The target is an HPt domain-containing protein from Anaerovibrio.

Target sequence: MSTLTDSLKSMGCGIDEAMARFLNNEAFYEKCFKKFLDDTVFEGLGAALSTQSVEDGFSMAHNLKGVSANLGITPMYEIVAALTEELRAGSMPADAMDRYQEILKMRDDLKRLV

Starting minibinder sequence: QSLSSRVEIISISDLSADEIAEIIKSYFPPSKILDKILEQIKKFREDPSDENYKELQKLQLEFKKETGQNLVVAPNKDGDYLLAIFINSN

In silico complex, binder last:
């Protein structure tokens, strides 16, 4: 796992803290990391934002926020956390789709590491 | 491109302790160590102290040693109490 871990550290990810949450089980962490990147929650967020559904968008963004935080994917967490708070407040940000596309680009970049 | 792994990542922030317990029980056979984990999850949700989290982590390690399977429940630091559950199959 050192290659994945090194790559994530270079991206600013909190991998040491994430590994502690995963009981230093690197193989299990990598399985969860791969599963997350294929999760339908990414497409669900897009659908919610496209239909201007603040409630559904919050639900999907809140899910993404929790998993990205626990996996230590700090750059994605930061974007999703901000979006989550705006949706919690009942606001659909004007740039929500731009942020979504940035989240998808990060997901695709991360997929290349595994 | 699933590797036939049974990794599940579930947001449980809005669920009661009983609902969390039923989800976890649906993935694992009954055992004394699982019962201890379920009780410790309840304690941690009522009192999210470092001591209760360390005890939860200890029990999760014992679960791995006894069953060969992984069950991880982690807190969310942002005031949204979001627990993620990760399950592994051989």
């Amino acid at each position: 796992m050192s290659t994945l871990t090194d790559s994530l550290k270079s991206m600013g990810c909190g991998i040491d803290e994430a590994m502690a949450r995963f009981l230093n089980n690197e193989a299990f962490y990598e399985k969860c990391f791969k599963k997350f990147l294929d999760d339908t929650v990414f497409e669900g967020l897009g659908a919610a934002l496209s239909t201007q559904s603040v409630e559904d968008g919050f639900s999907m963004a809140h899910n993404l926020k929790g998993v990205s935080a626990n996996l230590g994917i700090t750059p994605m967490y930061e974007i999703v956390a901000a979006l989550t708070e705006e949706l919690r407040a009942g606001s659909m940000p004007a740039d929500a789709m731009d942020r979504y596309q940035e989240i998808l680009k990060m997901r695709d970049d991360l997929k290349r590491l595994v | 491109q699933s590797l036939s792994s049974r990794v599940e990542i579930i947001s449980i922030s809005d669920l009661s302790a009983d609902e969390i317990a039923e989800i976890i029980k649906s993935y694992f056979p009954p055992s004394k160590i699982l019962d201890k984990i379920l009780e410790q999850i309840k304690k941690f949700r009522e009192d999210p102290s470092d001591e209760n989290y360390k005890e939860l982590q200890k029990l999760q390690l014992e679960f791995k040693k006894e069953t060969g399977q992984n069950l991880v429940v982690a807190p969310n630091k942002d005031g949204d109490y979001l627990l993620a559950i990760f399950i592994n199959s051989n």

Every structure and effect described here is computed rather than measured, and rests on how a model rates the interface it predicts.

## Trial 1: V72N

The binder's V72, on strand 2, rests against the target's F28. What does V72N do to the starting design, which serves as the template?

Prediction: The edit is predicted to impair binding and is dropped. The model finds no reliable placement for the variant. A polar amide is probably a poor substitute for valine beside an aromatic ring, where it sheds water without gaining a good hydrogen-bond partner.

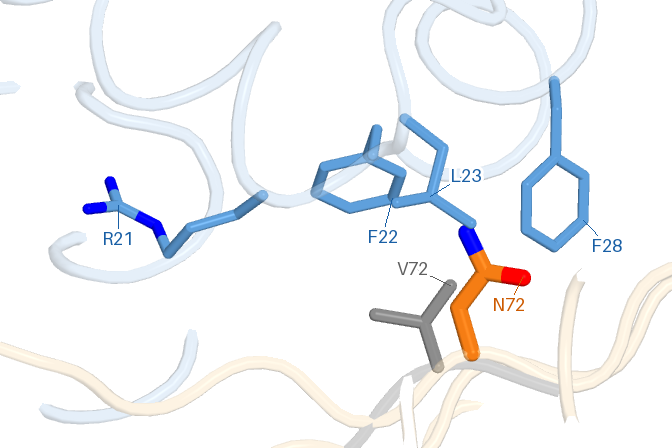
V72N is shown with the old side chain in gray, the new one in orange, and target residues R21, F22, L23 and F28 in blue. In every panel, a dashed line is a polar contact in that particular model; the text counts only contacts that most of the models share.

## Trial 2: E8H

On the binder's strand 1, E8 only grazes the target's K35. How does E8H fare?

Prediction: Histidine is predicted to impair binding, so E8 stays. No dependable complex emerges. Glutamate may attract the positive lysine even without close contact, something a mostly neutral histidine would do poorly.

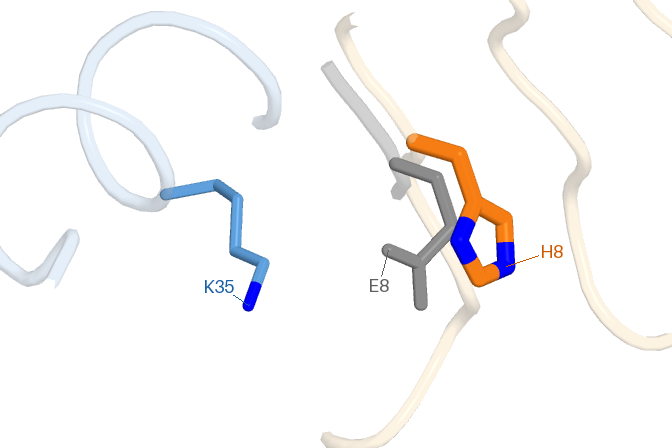
E8H is shown beside the target's K35.

## Trial 3: N70S

The binder's N70, on strand 2, hydrogen-bonds to the target's N25 and lies against its F28. What follows from N70S?

Prediction: This edit is predicted to impair binding and is set aside. The binder's position becomes uncertain. Serine can also form hydrogen bonds, but it may be too short to reach both partners.

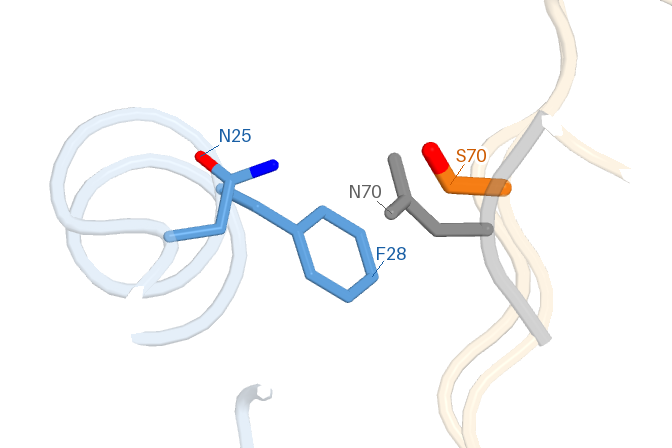
The binder's N70S edit appears with target residues N25 and F28.

## Trial 4: D80T

D80, on the binder's strand 3, forms salt bridges with the target's K65 and R88, close to its like-charged E85. What happens when D80T removes the charge?

Prediction: Predicted binding is about the same, and the template keeps D80. Threonine makes no lasting contact, and the binder shifts: its A74 meets target R21, while its D78 and F86 lose target Y77 and F22, respectively. Relief from repulsion and the new packing may offset the lost contacts.

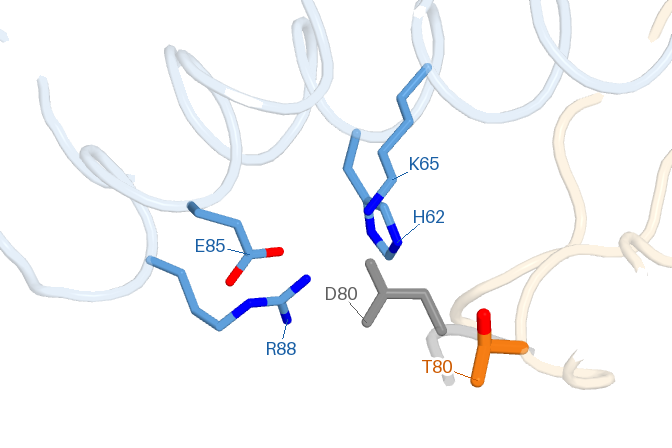
D80T is shown with target residues H62, K65, E85 and R88.

## Trial 5: I9D+A84L

The binder's I9, on strand 1, nestles against target K35, F36 and V67. Its A84, on strand 3, just brushes target N70. What is the effect of I9D+A84L?

Prediction: Together the edits are predicted to impair binding, and neither is kept. The model cannot place this variant with confidence. Aspartate may bury a charge in a largely nonpolar patch, and leucine may crowd its surroundings, but the trial cannot separate the two.

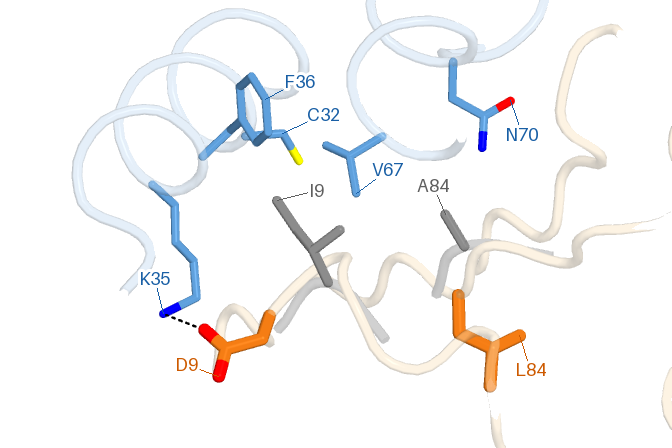
I9D+A84L appears with target residues C32, K35, F36, V67 and N70.

## Trial 6: I9Y

With the binder's I9 lying against target K35, F36 and V67, what does the aromatic edit I9Y do?

Prediction: Tyrosine is predicted to impair binding, leaving the template unchanged. There is no trustworthy arrangement from which to read new contacts. The long, rigid ring plausibly needs more room than this patch offers.

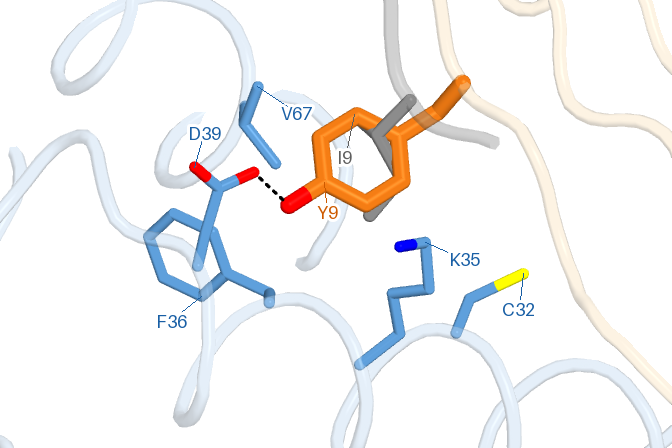
I9Y is shown among target residues C32, K35, F36, D39 and V67.

## Trial 7: A84V

The binder's A84 makes only glancing contact with target N70. How does adding two methyl groups through A84V affect the design?

Prediction: The edit is predicted to impair binding, and alanine remains. The variant has no well-defined docking position. Space here may be tight, which would also fit the result of the pair containing A84L.

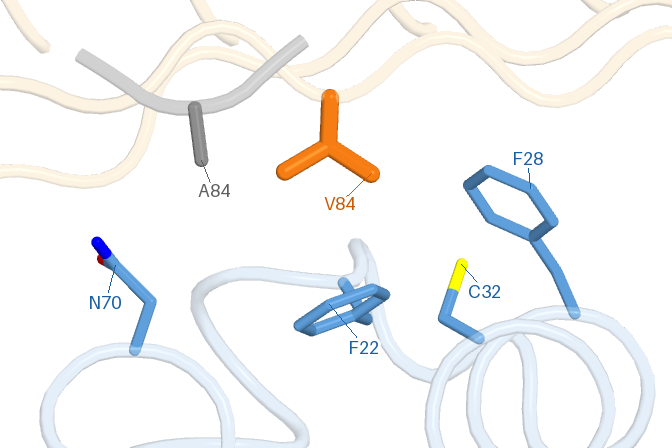
A84V is laid onto the template's pose, with target residues F22, F28, C32 and N70.

## Trial 8: Q60F+D80T

Q60, on the binder's helix 3, lightly touches target L23, while the binder's D80 pairs with target K65 and R88. What comes of Q60F+D80T?

Prediction: The pair is predicted to impair binding and is discarded. No reliable complex is found. Since D80T alone makes little difference, suspicion falls on the bulky phenylalanine, either by itself or combined with the loss of aspartate.

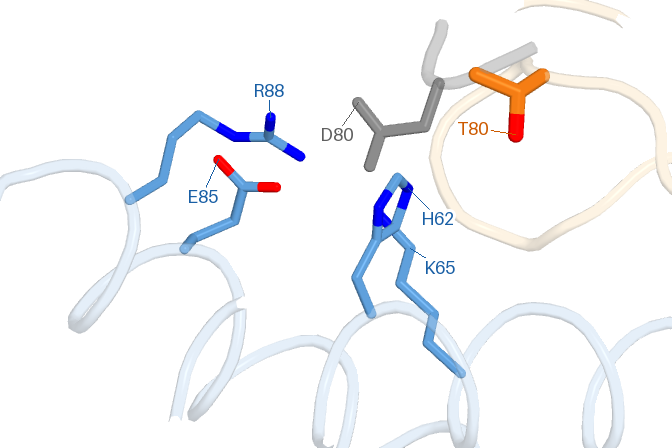
D80T, from the variant laid onto the template's pose, appears with target residues H62, K65, E85 and R88.

## Trial 9: V7Y

The binder's V7, on strand 1, sits against target K31, C32 and K35 and has a backbone hydrogen bond with that K35. How does V7Y turn out?

Prediction: It is predicted to impair binding, so V7 is retained. The model does not settle on a placement. A large ring might push the strand away from the target helix, disturbing both the packing and the hydrogen bond.

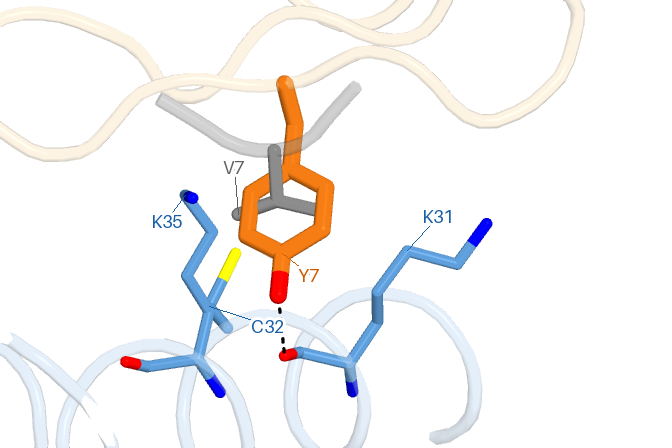
V7Y is shown with target residues K31, C32 and K35.

## Trial 10: S11N

Further along strand 1, the binder's S11 rests on target N63. What does S11N change?

Prediction: Asparagine is predicted to improve binding, and this variant becomes the template. N11 only skims target H62, N63 and G66. Elsewhere, binder A74 gains target R21, binder D80 parts from target E85 and R88, and binder F86 loses target F22. The light contacts of N11 do not explain the gain, which may reflect a small resettling of the interface.

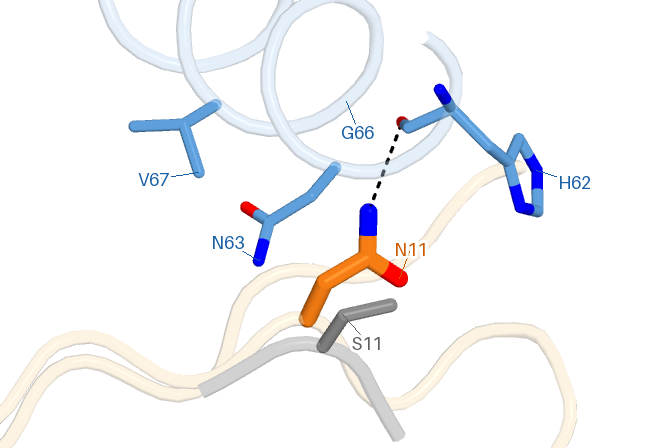
S11N appears with target residues H62, N63, G66 and V67.

## Trial 11: N11T

The template's N11 is in faint contact with target H62, N63 and G66. How does N11T compare?

Prediction: Predicted binding is essentially unchanged, and N11 stays. Threonine brushes target N63 and V67. Binder D80 returns to target E85 and R88, binder F86 regains target F22, and binder I9 loses a contact with target C32. Position 11 may simply suit a polar side chain somewhat larger than serine.

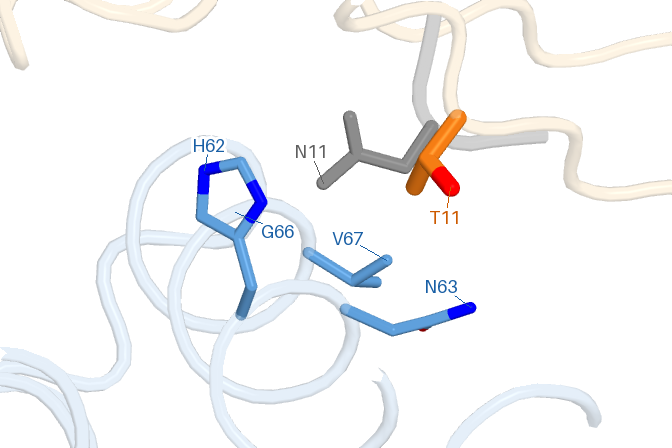
N11T is shown with target residues H62, N63, G66 and V67.

## Trial 12: I9K+A74R

In the template, I9 contacts target C32, K35 and V67, and A74, on strand 2, leans on target R21. What does I9K+A74R bring?

Prediction: The combination is predicted to impair binding severely and is not carried forward. The binder cannot be placed reliably. Each edit puts a long, positive side chain near a positive target residue, so repulsion or crowding is plausible, though neither edit can be singled out.

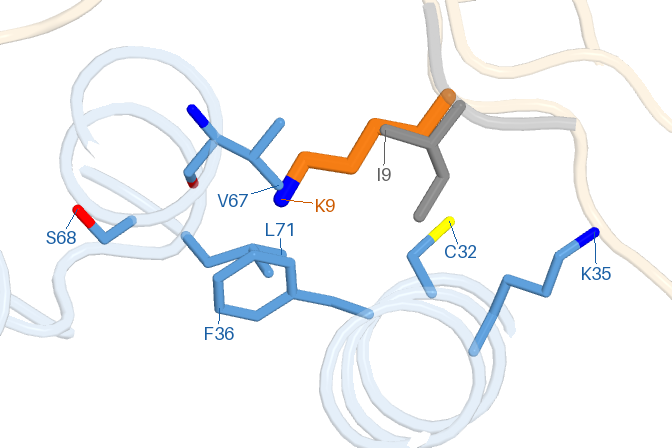
I9K, from the variant laid onto the template's pose, appears with target residues C32, K35, F36, V67, S68 and L71.

## Trial 13: P75Q

P75, on the binder's strand 2, scarcely reaches target R21 and N70. What is the effect of P75Q?

Prediction: Glutamine is predicted to improve binding greatly and enters the template. Its own contacts remain just as faint. However, binder N76 gains a backbone hydrogen bond with target N70, and binder D80 settles against target G66 and A69, although binder D78 loses its salt bridge to target K65. Proline restricts the backbone and lacks an amide hydrogen, so replacing it probably lets the neighboring residues fit more closely.

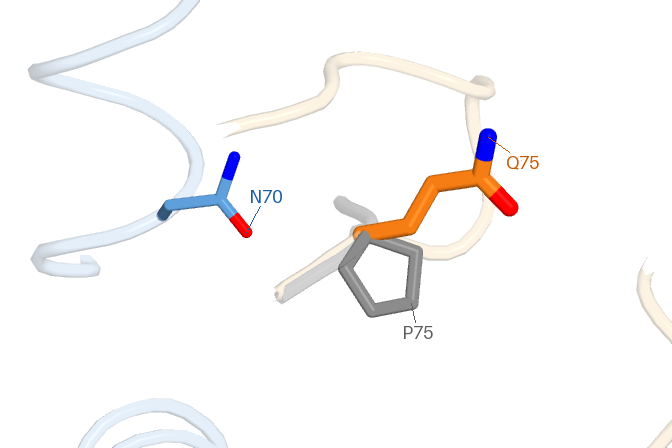
P75Q is shown beside the target's N70.

## Trial 14: A74T+N76S

On strand 2, the binder's A74 lies against target R21, and its N76 has a backbone hydrogen bond with target N70. How does A74T+N76S fare?

Prediction: These edits are predicted to improve binding, and both join the template. The old contacts persist, while T74 adds a hydrogen bond to target N70 and S76 meets target A69, which binder D80 leaves. Binder Q75 also gains a backbone hydrogen bond with target R21. Small hydroxyl-bearing side chains seem to suit this polar surface, but the credit belongs to the pair.

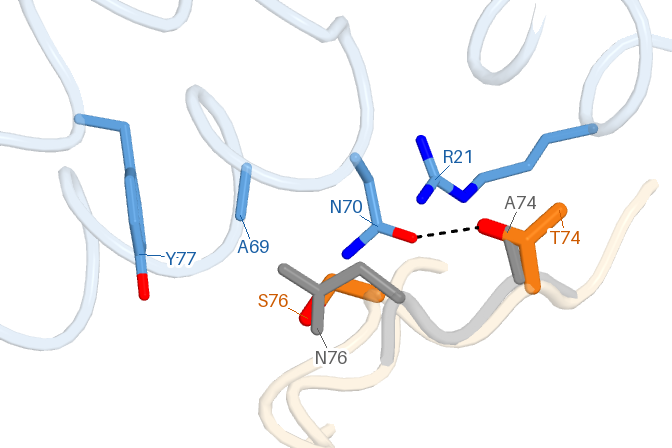
A74T+N76S appears with target residues R21, A69, N70 and Y77.

## Trial 15: I9V

The binder's I9 sits against target C32, K35 and V67. What happens when I9V shortens it by one carbon?

Prediction: Valine is predicted to improve binding and is adopted into the template. It keeps target C32 and K35 but gives up V67, so the contacts alone do not account for the gain. A compact nonpolar residue may let the strand sit more comfortably, consistent with the results for tyrosine and for the pairs containing aspartate or lysine.

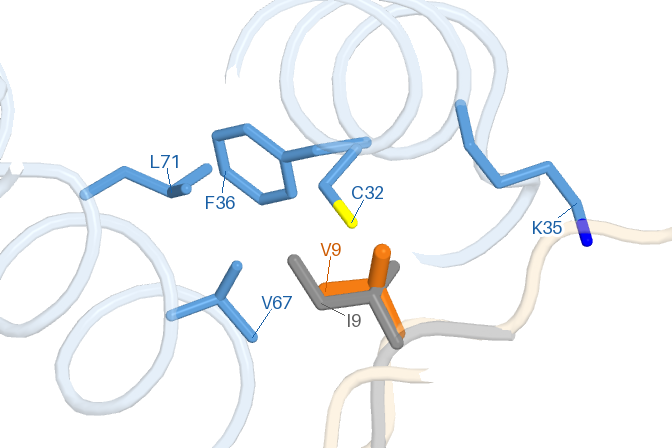
I9V is shown among target residues C32, K35, F36, V67 and L71.

## Trial 16: F86E

The binder's F86, on strand 3, lies against target F28 and K31. What does F86E do?

Prediction: The edit leaves predicted binding about level, so the template keeps F86. Glutamate retains both contacts and adds a salt bridge to target K31, while binder D14 gains a hydrogen bond to target H62. Losses may cancel these gains: binder V72 and D78 no longer pack against target F22 and Y77, respectively, and binder K77 loses its salt bridge to target E17.

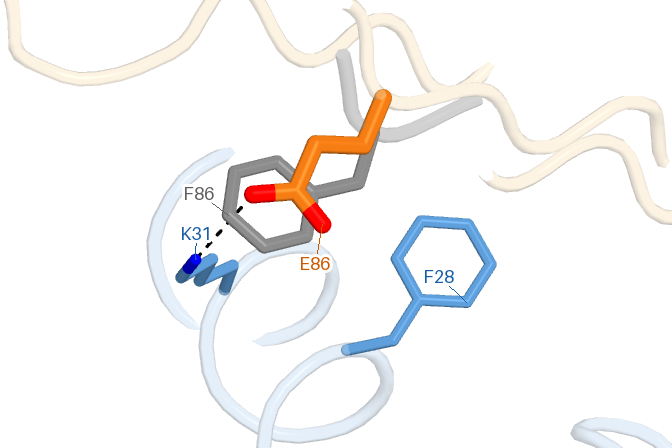
F86E appears with target residues F28 and K31.

## What the target asks of a binder

The best design is the template from trial 15, carrying I9V+S11N+A74T+P75Q+N76S. It is predicted to bind far better than the starting design, and its interface is modelled with confidence.

Final sequence: QSLSSRVEVINISDLSADEIAEIIKSYFPPSKILDKILEQIKKFREDPSDENYKELQKLQLEFKKETGQNLVVTQSKDGDYLLAIFINSN

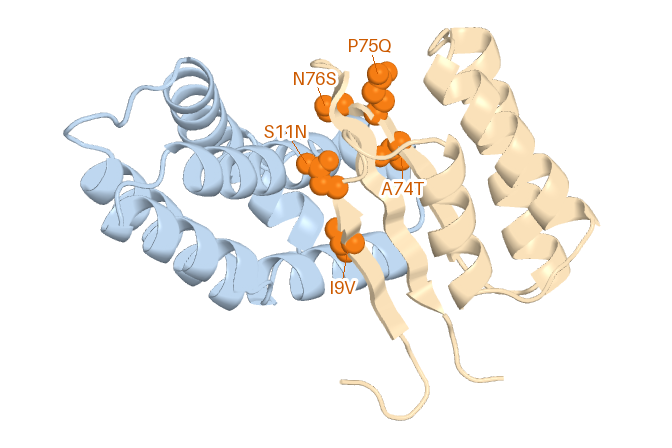
The whole final complex is shown with the target in pale blue, the binder in pale orange, and side chains that differ from the start as orange spheres.

The predictions favor compact nonpolar side chains at the center of the interface. Valines at binder positions 7 and 9 meet target C32 and K35, while binder V72 and A84 cover target F22 and F28. Binder Q57 and L61 rest on target L23, though neither is varied here.

Around this center, they favor polar partners. In the final model, binder E8 forms a salt bridge with target K35, binder N70 hydrogen-bonds to target N25, and binder N11 hydrogen-bonds to the backbone of target H62 and N63. Threonine does about as well at position 11. Along target R21, A69 and N70, the preferred binder stretch is T74, Q75 and S76, with glutamine in place of proline giving the largest predicted gain.

The predictions disfavor extra bulk at binder positions 7, 9 and 84, asparagine at 72, histidine at 8 and serine at 70. Charges at 9, arginine at 74 and phenylalanine at 60 are suspect too, but appear only in paired edits. Salt bridges alone are a weak guide, since neither removing them at binder position 80 nor adding one at 86 appreciably changes predicted binding.